Our target is the DNA-binding transcriptional regulator BolA from Paracoccaceae, and we begin with a minibinder of 63 residues. Nothing here has been made or tested, so every structure and outcome is a prediction.

Target sequence: MIKLERTADHIEKTLREAFNPQELEVSDVSEAHRGHSGFQEGGESHFEVRITATHFSGMSRIAQHRAIHAALGRDCIERIHALALTVRGV

Starting design: MTEEEIIIEAYELFQEYMRDYYRRYGRPPDPYTYEYQMNFFIELAEEEIRALRLKKKKKKKKR

A model of the two together, with the target as the first chain:
């Protein structure tokens, strides 16, 4: 039996496994796209992630961004239209 | 890393995003999505530059 996993849940699971964060919030913010061209019903297009983990301490913002993209993987990143990240170290 | 290098790297990240989007969907993102993601990368660069400038300020203040 195949379970349909929501993209936000997949992102959360993946980032918890990769970074064991102190704080993690994944939000599907697709509704803010409503009324613009390209909007799709059902959400799952625009995501915001807030994450705090010791892994990110001492890293540049660009390095933090690349580490998160590497952990999520190409297949996950390409399922969504946009991703915004707020990343902190401890 | 210099402020100029930070801007260049953020631009490269945005170009990677655009390239990957094109590969998946065969078209550019819609204007809203384009601006949403572009603004994220601009803010990423600005935050890193602010952090760099703050480091320089602390060094100057500390004797």

The binder lays two helices against the target. The first runs past the target's helical residues Ile62, His65 and Arg66 and reaches its loop residue His81. The second crosses the target's strands at His46 and Ala82 to Leu85, then continues to Arg61. Each step modifies the best design so far, which we call the reference.

We first change the binder's tyrosine 21 to tryptophan. This first-helix tyrosine packs against the target's His81 and hydrogen-bonds to it. Is the variant an improvement or a regression?

Result: A predicted regression, with no reliable pose. The larger indole probably cannot reproduce the tyrosine's fit and hydrogen bond.

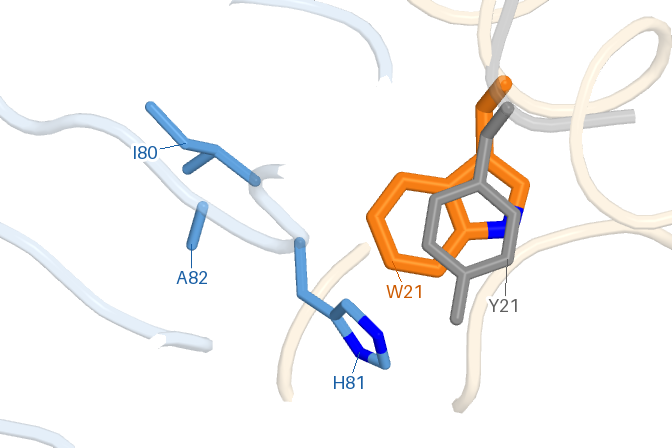
Tyrosine 21 to tryptophan near Ile80, His81 and Ala82, with the old side chain gray, the new one orange and the target's residues blue. Each close-up shows one of several predicted models, with close polar atoms joined by dashes; the text goes by what most predictions agree on, which may be fewer bonds.

Next door, the binder's Asp20 has no steady partner. Is aspartate 20 to arginine predicted to bind less well than the reference?

Result: No, better binding is predicted, and this becomes the reference. Arg20 packs on the target's Ile77, which its longer chain presumably lets it reach. The binder's Tyr25 also trades a hydrogen bond to the target's Glu78 backbone for bonds to the Arg79 backbone and His81.

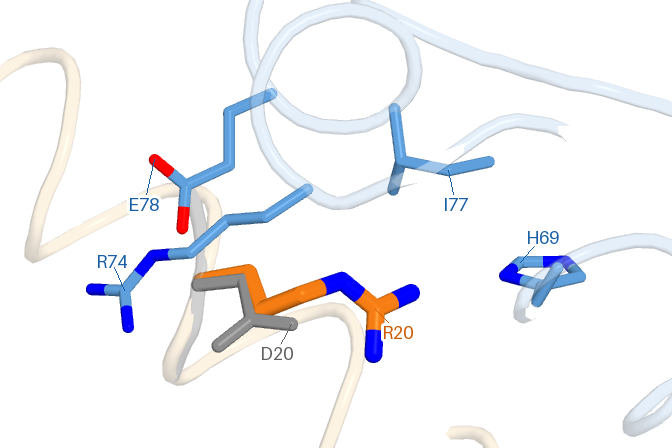
Aspartate 20 to arginine, with the target's His69, Arg74, Ile77 and Glu78.

On the binder's second helix, Tyr32 rests on the target's Ala32, His33 and His36. Gln37 packs on the target's Ala82 and hydrogen-bonds to its Leu83 backbone, and Glu47 forms a salt bridge with its Arg61. Do tyrosine 32 to phenylalanine, glutamine 37 to lysine and glutamate 47 to aspartate together compromise binding?

Result: Yes, severely, by prediction. No dependable pose emerges, and this step cannot tell us which substitution is responsible.

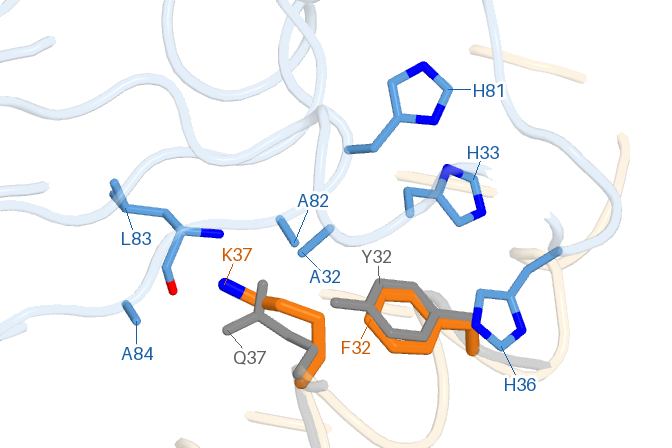
Tyrosine 32 to phenylalanine and glutamine 37 to lysine, overlaid on the earlier pose near the target's His33, His36 and Leu83.

Now take tyrosine 25 to threonine, tyrosine 32 to histidine and glutamine 37 to isoleucine. The first touches the target's Arg79 and His81, the second its Ala32, His33 and His36, and the third its Ala82 and Leu83. Is binding worse or better?

Result: Far worse in the model, which cannot place the binder with confidence. Lost aromatic surface and a lost amide may both contribute.

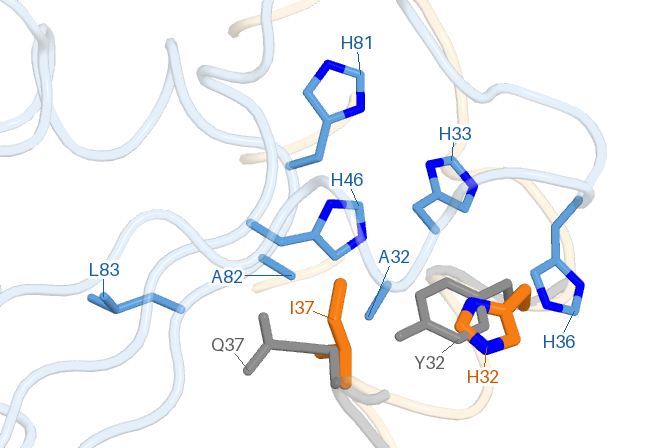
Tyrosine 32 to histidine and glutamine 37 to isoleucine, overlaid on the earlier pose near the target's His33, His36 and Leu83.

Return to the binder's Tyr21, bonded to and packed against the target's His81. Would you expect tyrosine 21 to histidine to destabilise the complex?

Result: Yes, it is likely destabilised greatly, and the pose becomes uncertain. With tryptophan also faring poorly, the site seems to need tyrosine's particular reach and hydroxyl.

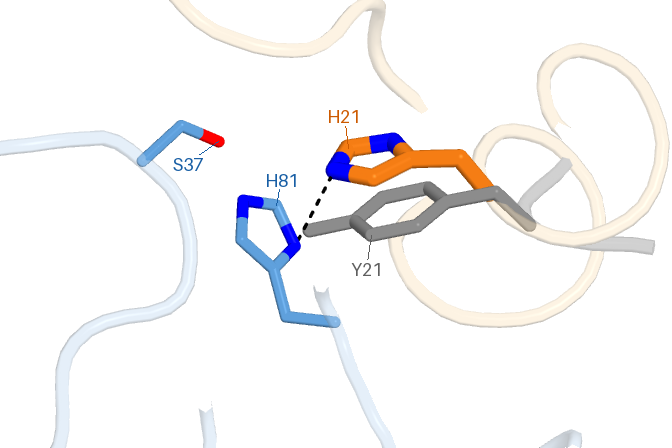
Tyrosine 21 to histidine, with the target's Ser37 and His81.

The binder's Glu47 packs on the target's Arg61 and pairs with its charge. How does glutamate 47 to aspartate, alone, bind compared with the reference?

Result: It is predicted to bind about as well, and the reference stands. Asp47 keeps the packing but loses the salt bridge, which apparently contributes little.

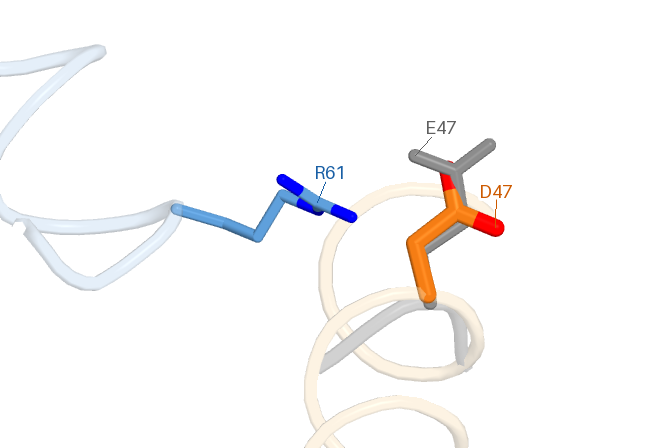
Glutamate 47 to aspartate beside the target's Arg61.

The binder's Tyr36 lies across the target's His46, Glu48, Ala82 and Ala84, hydrogen-bonding to that glutamate. Combine tyrosine 36 to methionine with glutamine 37 to leucine and glutamate 47 to aspartate, at the contacts with the target's Leu83 and Arg61. Improvement or regression?

Result: A large predicted regression, without a trustworthy pose. Asp47 was tolerated alone, so suspicion falls on the other two, which remove hydrogen-bonding groups facing the target's strands.

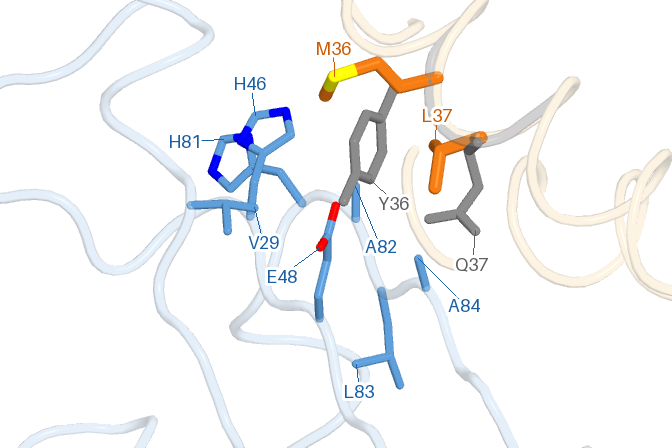
Tyrosine 36 to methionine and glutamine 37 to leucine, overlaid on the earlier pose near the target's His46, Glu48 and Leu83.

The binder's Arg20 leans on the target's Ile77. Is arginine 20 to tyrosine predicted to bind less well than the reference?

Result: Yes, much weaker binding is predicted, and no clear pose remains. Perhaps a rigid ring cannot settle where a flexible, positively charged chain can.

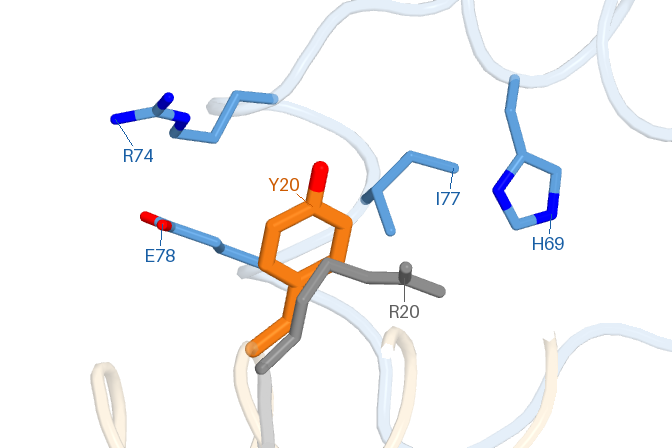
Arginine 20 to tyrosine, with the target's His69, Arg74, Ile77 and Glu78.

The binder's Glu9 contacts the target's Ile62 and Arg66, Pro31 grazes its Ser37, and Thr33 sits against its His46 and His81, hydrogen-bonding to the former. Do glutamate 9 to isoleucine, proline 31 to histidine and threonine 33 to tyrosine compromise binding?

Result: Yes, heavily, according to the model, which finds no convincing pose. Crowding at position 33, a lost salt bridge or an altered start to the second helix could each be involved.

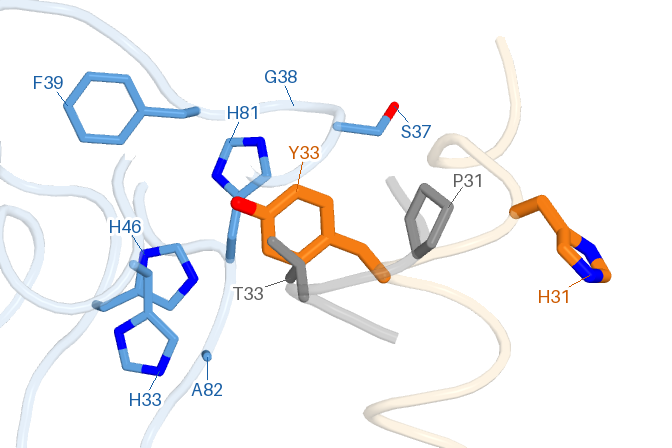
Threonine 33 to tyrosine and proline 31 to histidine, with the target's Ser37, His46 and His81.

The binder's Tyr25 packs on the target's His81 and hydrogen-bonds to both that residue and the Arg79 backbone. Is binding worse or better with tyrosine 25 to phenylalanine?

Result: Better, by prediction, so Phe25 joins Arg20 in the reference. The hydrogen bonds go, while the ring stays on His81. Burying a hydroxyl costs it its water partners, and these bonds may not have repaid that cost.

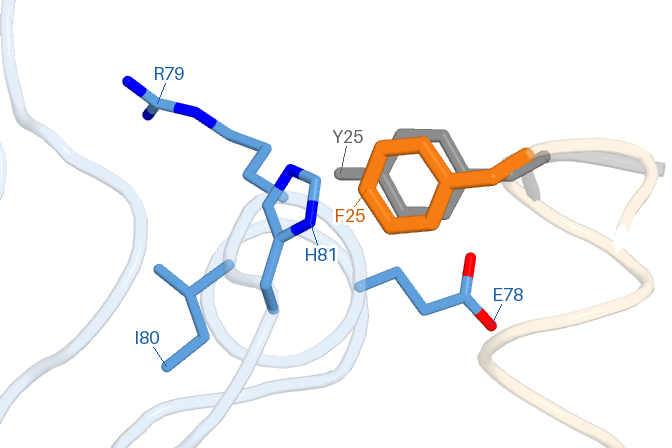
Tyrosine 25 to phenylalanine, with the target's Glu78, Arg79, Ile80 and His81.

On the second helix, the binder's Glu48 packs on the target's Ser60 and Arg61 and hydrogen-bonds to the arginine's backbone. Would you expect glutamate 48 to glutamine to destabilise the complex?

Result: Yes, it is likely destabilised severely, with no reliable pose. The shape hardly changes, so losing negative charge near Arg61 is a plausible cause.

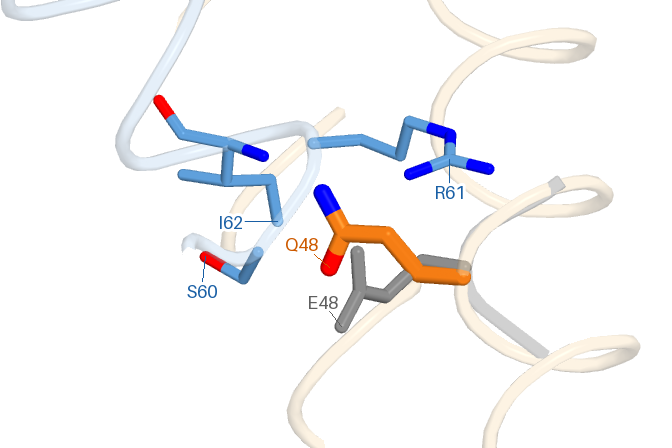
Glutamate 48 to glutamine, overlaid on the earlier pose near the target's Ser60, Arg61 and Ile62.

In the loop between the binder's helices, Asp30 hydrogen-bonds to the target's His33 and also touches its Ser37 and Gly38. How does aspartate 30 to tyrosine bind compared with the reference?

Result: More weakly, the model predicts. Tyr30 only brushes Gly38. The binder's Tyr32 and Tyr36 pick up contacts with His33, though Tyr32 leaves the target's Ala32. The rearrangement seemingly cannot replace the small, polar aspartate.

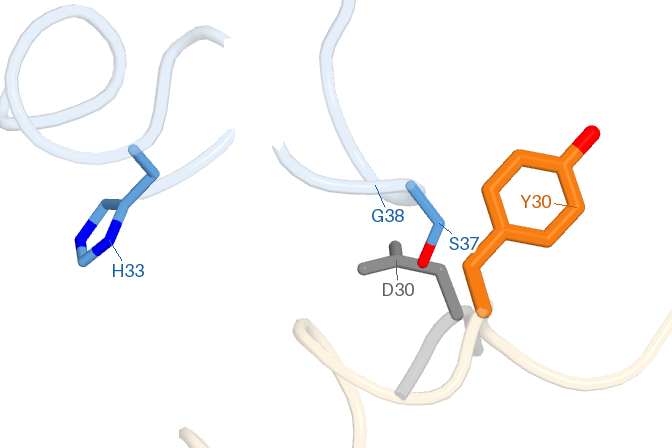
Aspartate 30 to tyrosine, with the target's His33, Ser37 and Gly38.

On the first helix, the binder's Leu13 nestles against the target's Ile62, His65 and Arg66. Is leucine 13 to arginine an improvement or a regression?

Result: A large predicted regression, leaving the pose unresolved. It probably forces a positive charge into a nonpolar contact, right beside Arg66.

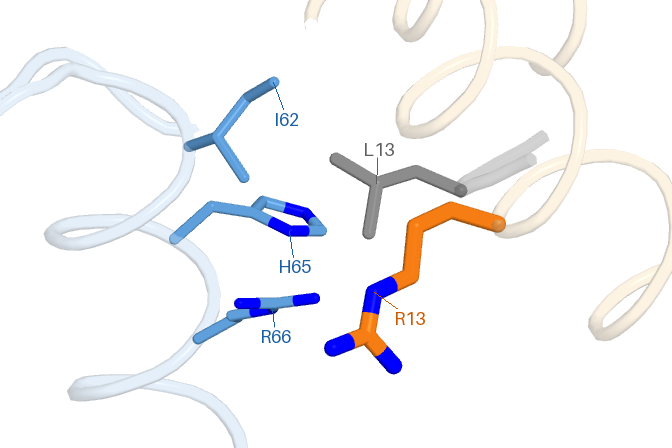
Leucine 13 to arginine, with the target's Ile62, His65 and Arg66.

The binder's Glu43, on the second helix, makes no lasting contact with the target. Is glutamate 43 to lysine predicted to bind less well than the reference?

Result: No, better binding is predicted, and we carry Lys43 forward. It has no steady partner either, and the binder's Tyr32 loses its touch on the target's Ala32. The contacts do not explain the gain.

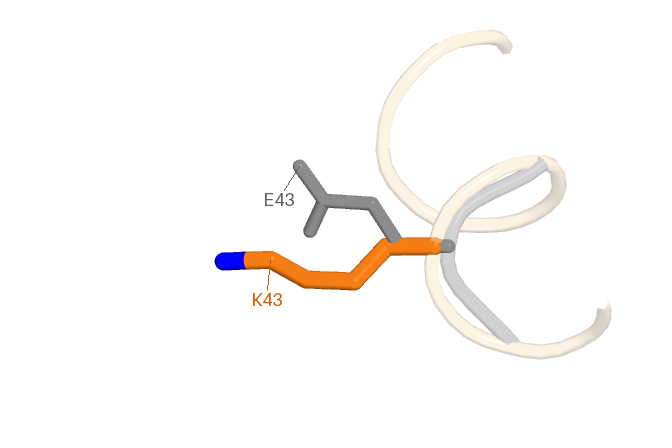
Glutamate 43 to lysine, with no target residue close enough to draw.

The binder's Phe40 packs on the target's His65, Ala84 and Leu85, Phe41 on its His65, and Thr33 on its His46 and His81. Do threonine 33 to glutamine, phenylalanine 40 to serine and phenylalanine 41 to serine compromise binding?

Result: Yes, predicted binding falls sharply, and no credible pose is found. Stripping away two rings plausibly hollows out the interface, though the glutamine may share the blame.

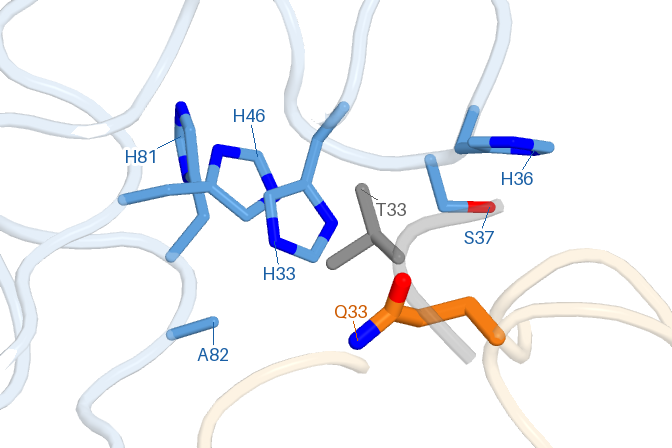
Threonine 33 to glutamine, with the target's His33, His46 and His81.

Consider the binder's Phe40 alone, spanning the target's His65, Ala84 and Leu85. Is binding worse or better with phenylalanine 40 to threonine?

Result: Worse, as modelled. Thr40 retains only Ala84, although the binder's Leu44 now reaches the target's Ile62. Threonine appears too small to fill the space.

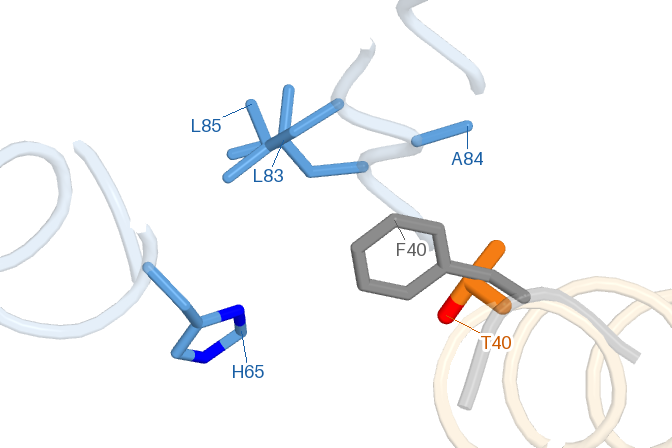
Phenylalanine 40 to threonine, with the target's His65, Leu83, Ala84 and Leu85.

The binder's Glu47 and Glu48 both engage the target's Arg61, while Ala51 has no steady partner. Would you expect glutamate 47 to aspartate, glutamate 48 to glutamine and alanine 51 to glutamate together to destabilise the complex?

Result: No, it is likely stabilised, and all three enter the reference. Glu51 forms a salt bridge with Arg61, Asp47 packs against that arginine, and Gln48 hydrogen-bonds to the backbone of Arg61 and Ile62. Elsewhere, the binder's Glu9 pairs with the target's Arg66, and Leu44 meets its Ile62. Gln48 fared badly alone, so Glu51 may restore the missing charge, but no variant isolates its effect.

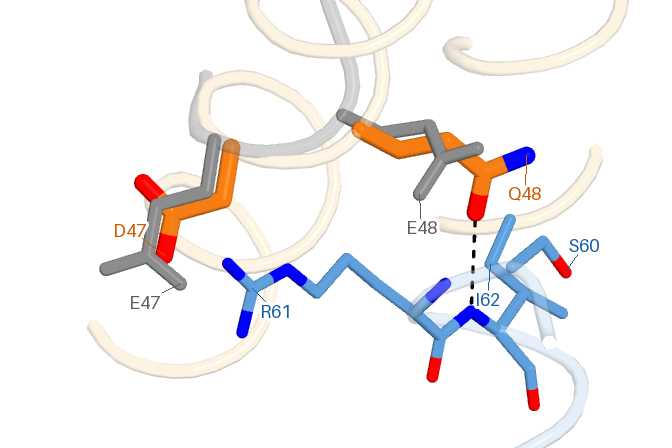
Glutamate 48 to glutamine and glutamate 47 to aspartate, with the target's Ser60, Arg61 and Ile62.

The binder's Phe25 rests on the target's Ile80 and His81, Thr33 bonds to its His46, and Gln37 bonds to its Leu83 backbone. With phenylalanine 25 to serine, threonine 33 to glutamine and glutamine 37 to phenylalanine, how does binding compare with the reference?

Result: It is predicted to be far weaker, with no secure pose. All three alter the surroundings of the target's His81 to Leu83, and we cannot separate their effects.

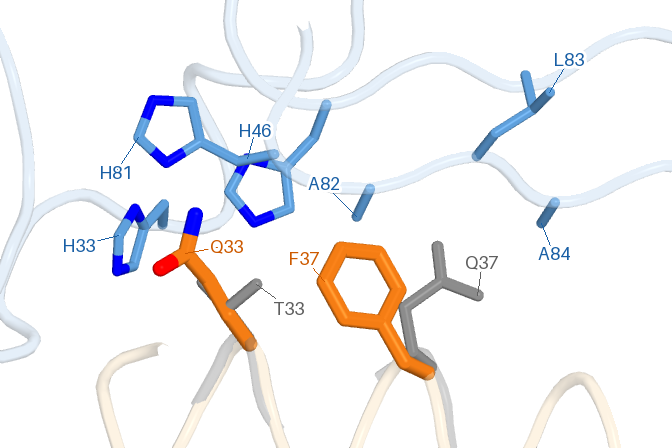
Threonine 33 to glutamine and glutamine 37 to phenylalanine, overlaid on the earlier pose near the target's His46, His81 and Leu83.

Is phenylalanine 40 to lysine, replacing the binder's ring on the target's His65, Ala84 and Leu85, an improvement or a regression?

Result: A large predicted regression, and the binder cannot be placed reliably. Lysine offers length but probably buries a charge. Together with threonine, it suggests that this site needs nonpolar bulk.

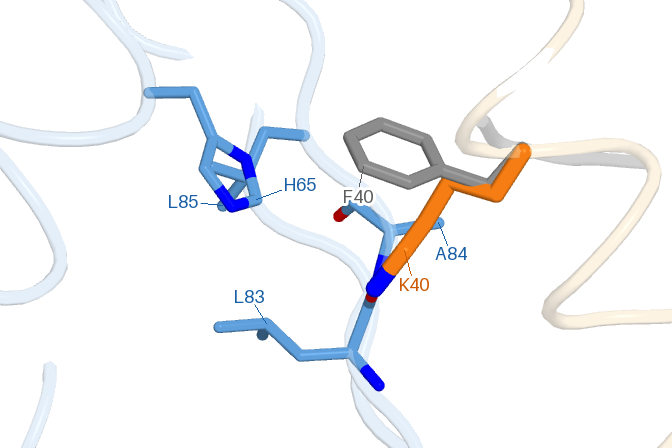
Phenylalanine 40 to lysine, overlaid on the earlier pose near the target's His65, Ala84 and Leu85.

The best design therefore carries Arg20, Phe25, Lys43, Asp47, Gln48 and Glu51. It is predicted to bind far better than the start, with a confidently modelled interface.

Final design: MTEEEIIIEAYELFQEYMRRYYRRFGRPPDPYTYEYQMNFFIKLAEDQIRELRLKKKKKKKKR

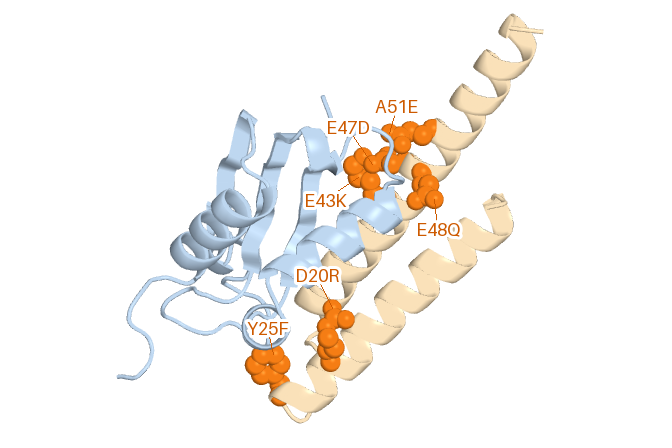
The final complex, with the target pale blue, the binder pale orange and the side chains that differ from the start as orange spheres.

So what does this target want? The predictions favor nonpolar side chains around its His65, supplied by the binder's Leu13 and Phe40. At its His81 they favor tyrosine at binder position 21 and phenylalanine at 25, with a flexible arginine at 20 reaching its Ile77. Asp30 suits the target's His33, and the target's Arg61 is best served by Asp47, Gln48 and Glu51 together. The binder's Thr33, Tyr36 and Gln37 hydrogen-bond to the target's strands and seem worth keeping, though they were changed only in combinations. Lys43 is favored for reasons that remain unclear.

The predictions argue against positive charge at binder positions 13 and 40, a small residue at 40, tryptophan or histidine at 21, tyrosine at 20 or 30, and removing the charge at 48 on its own.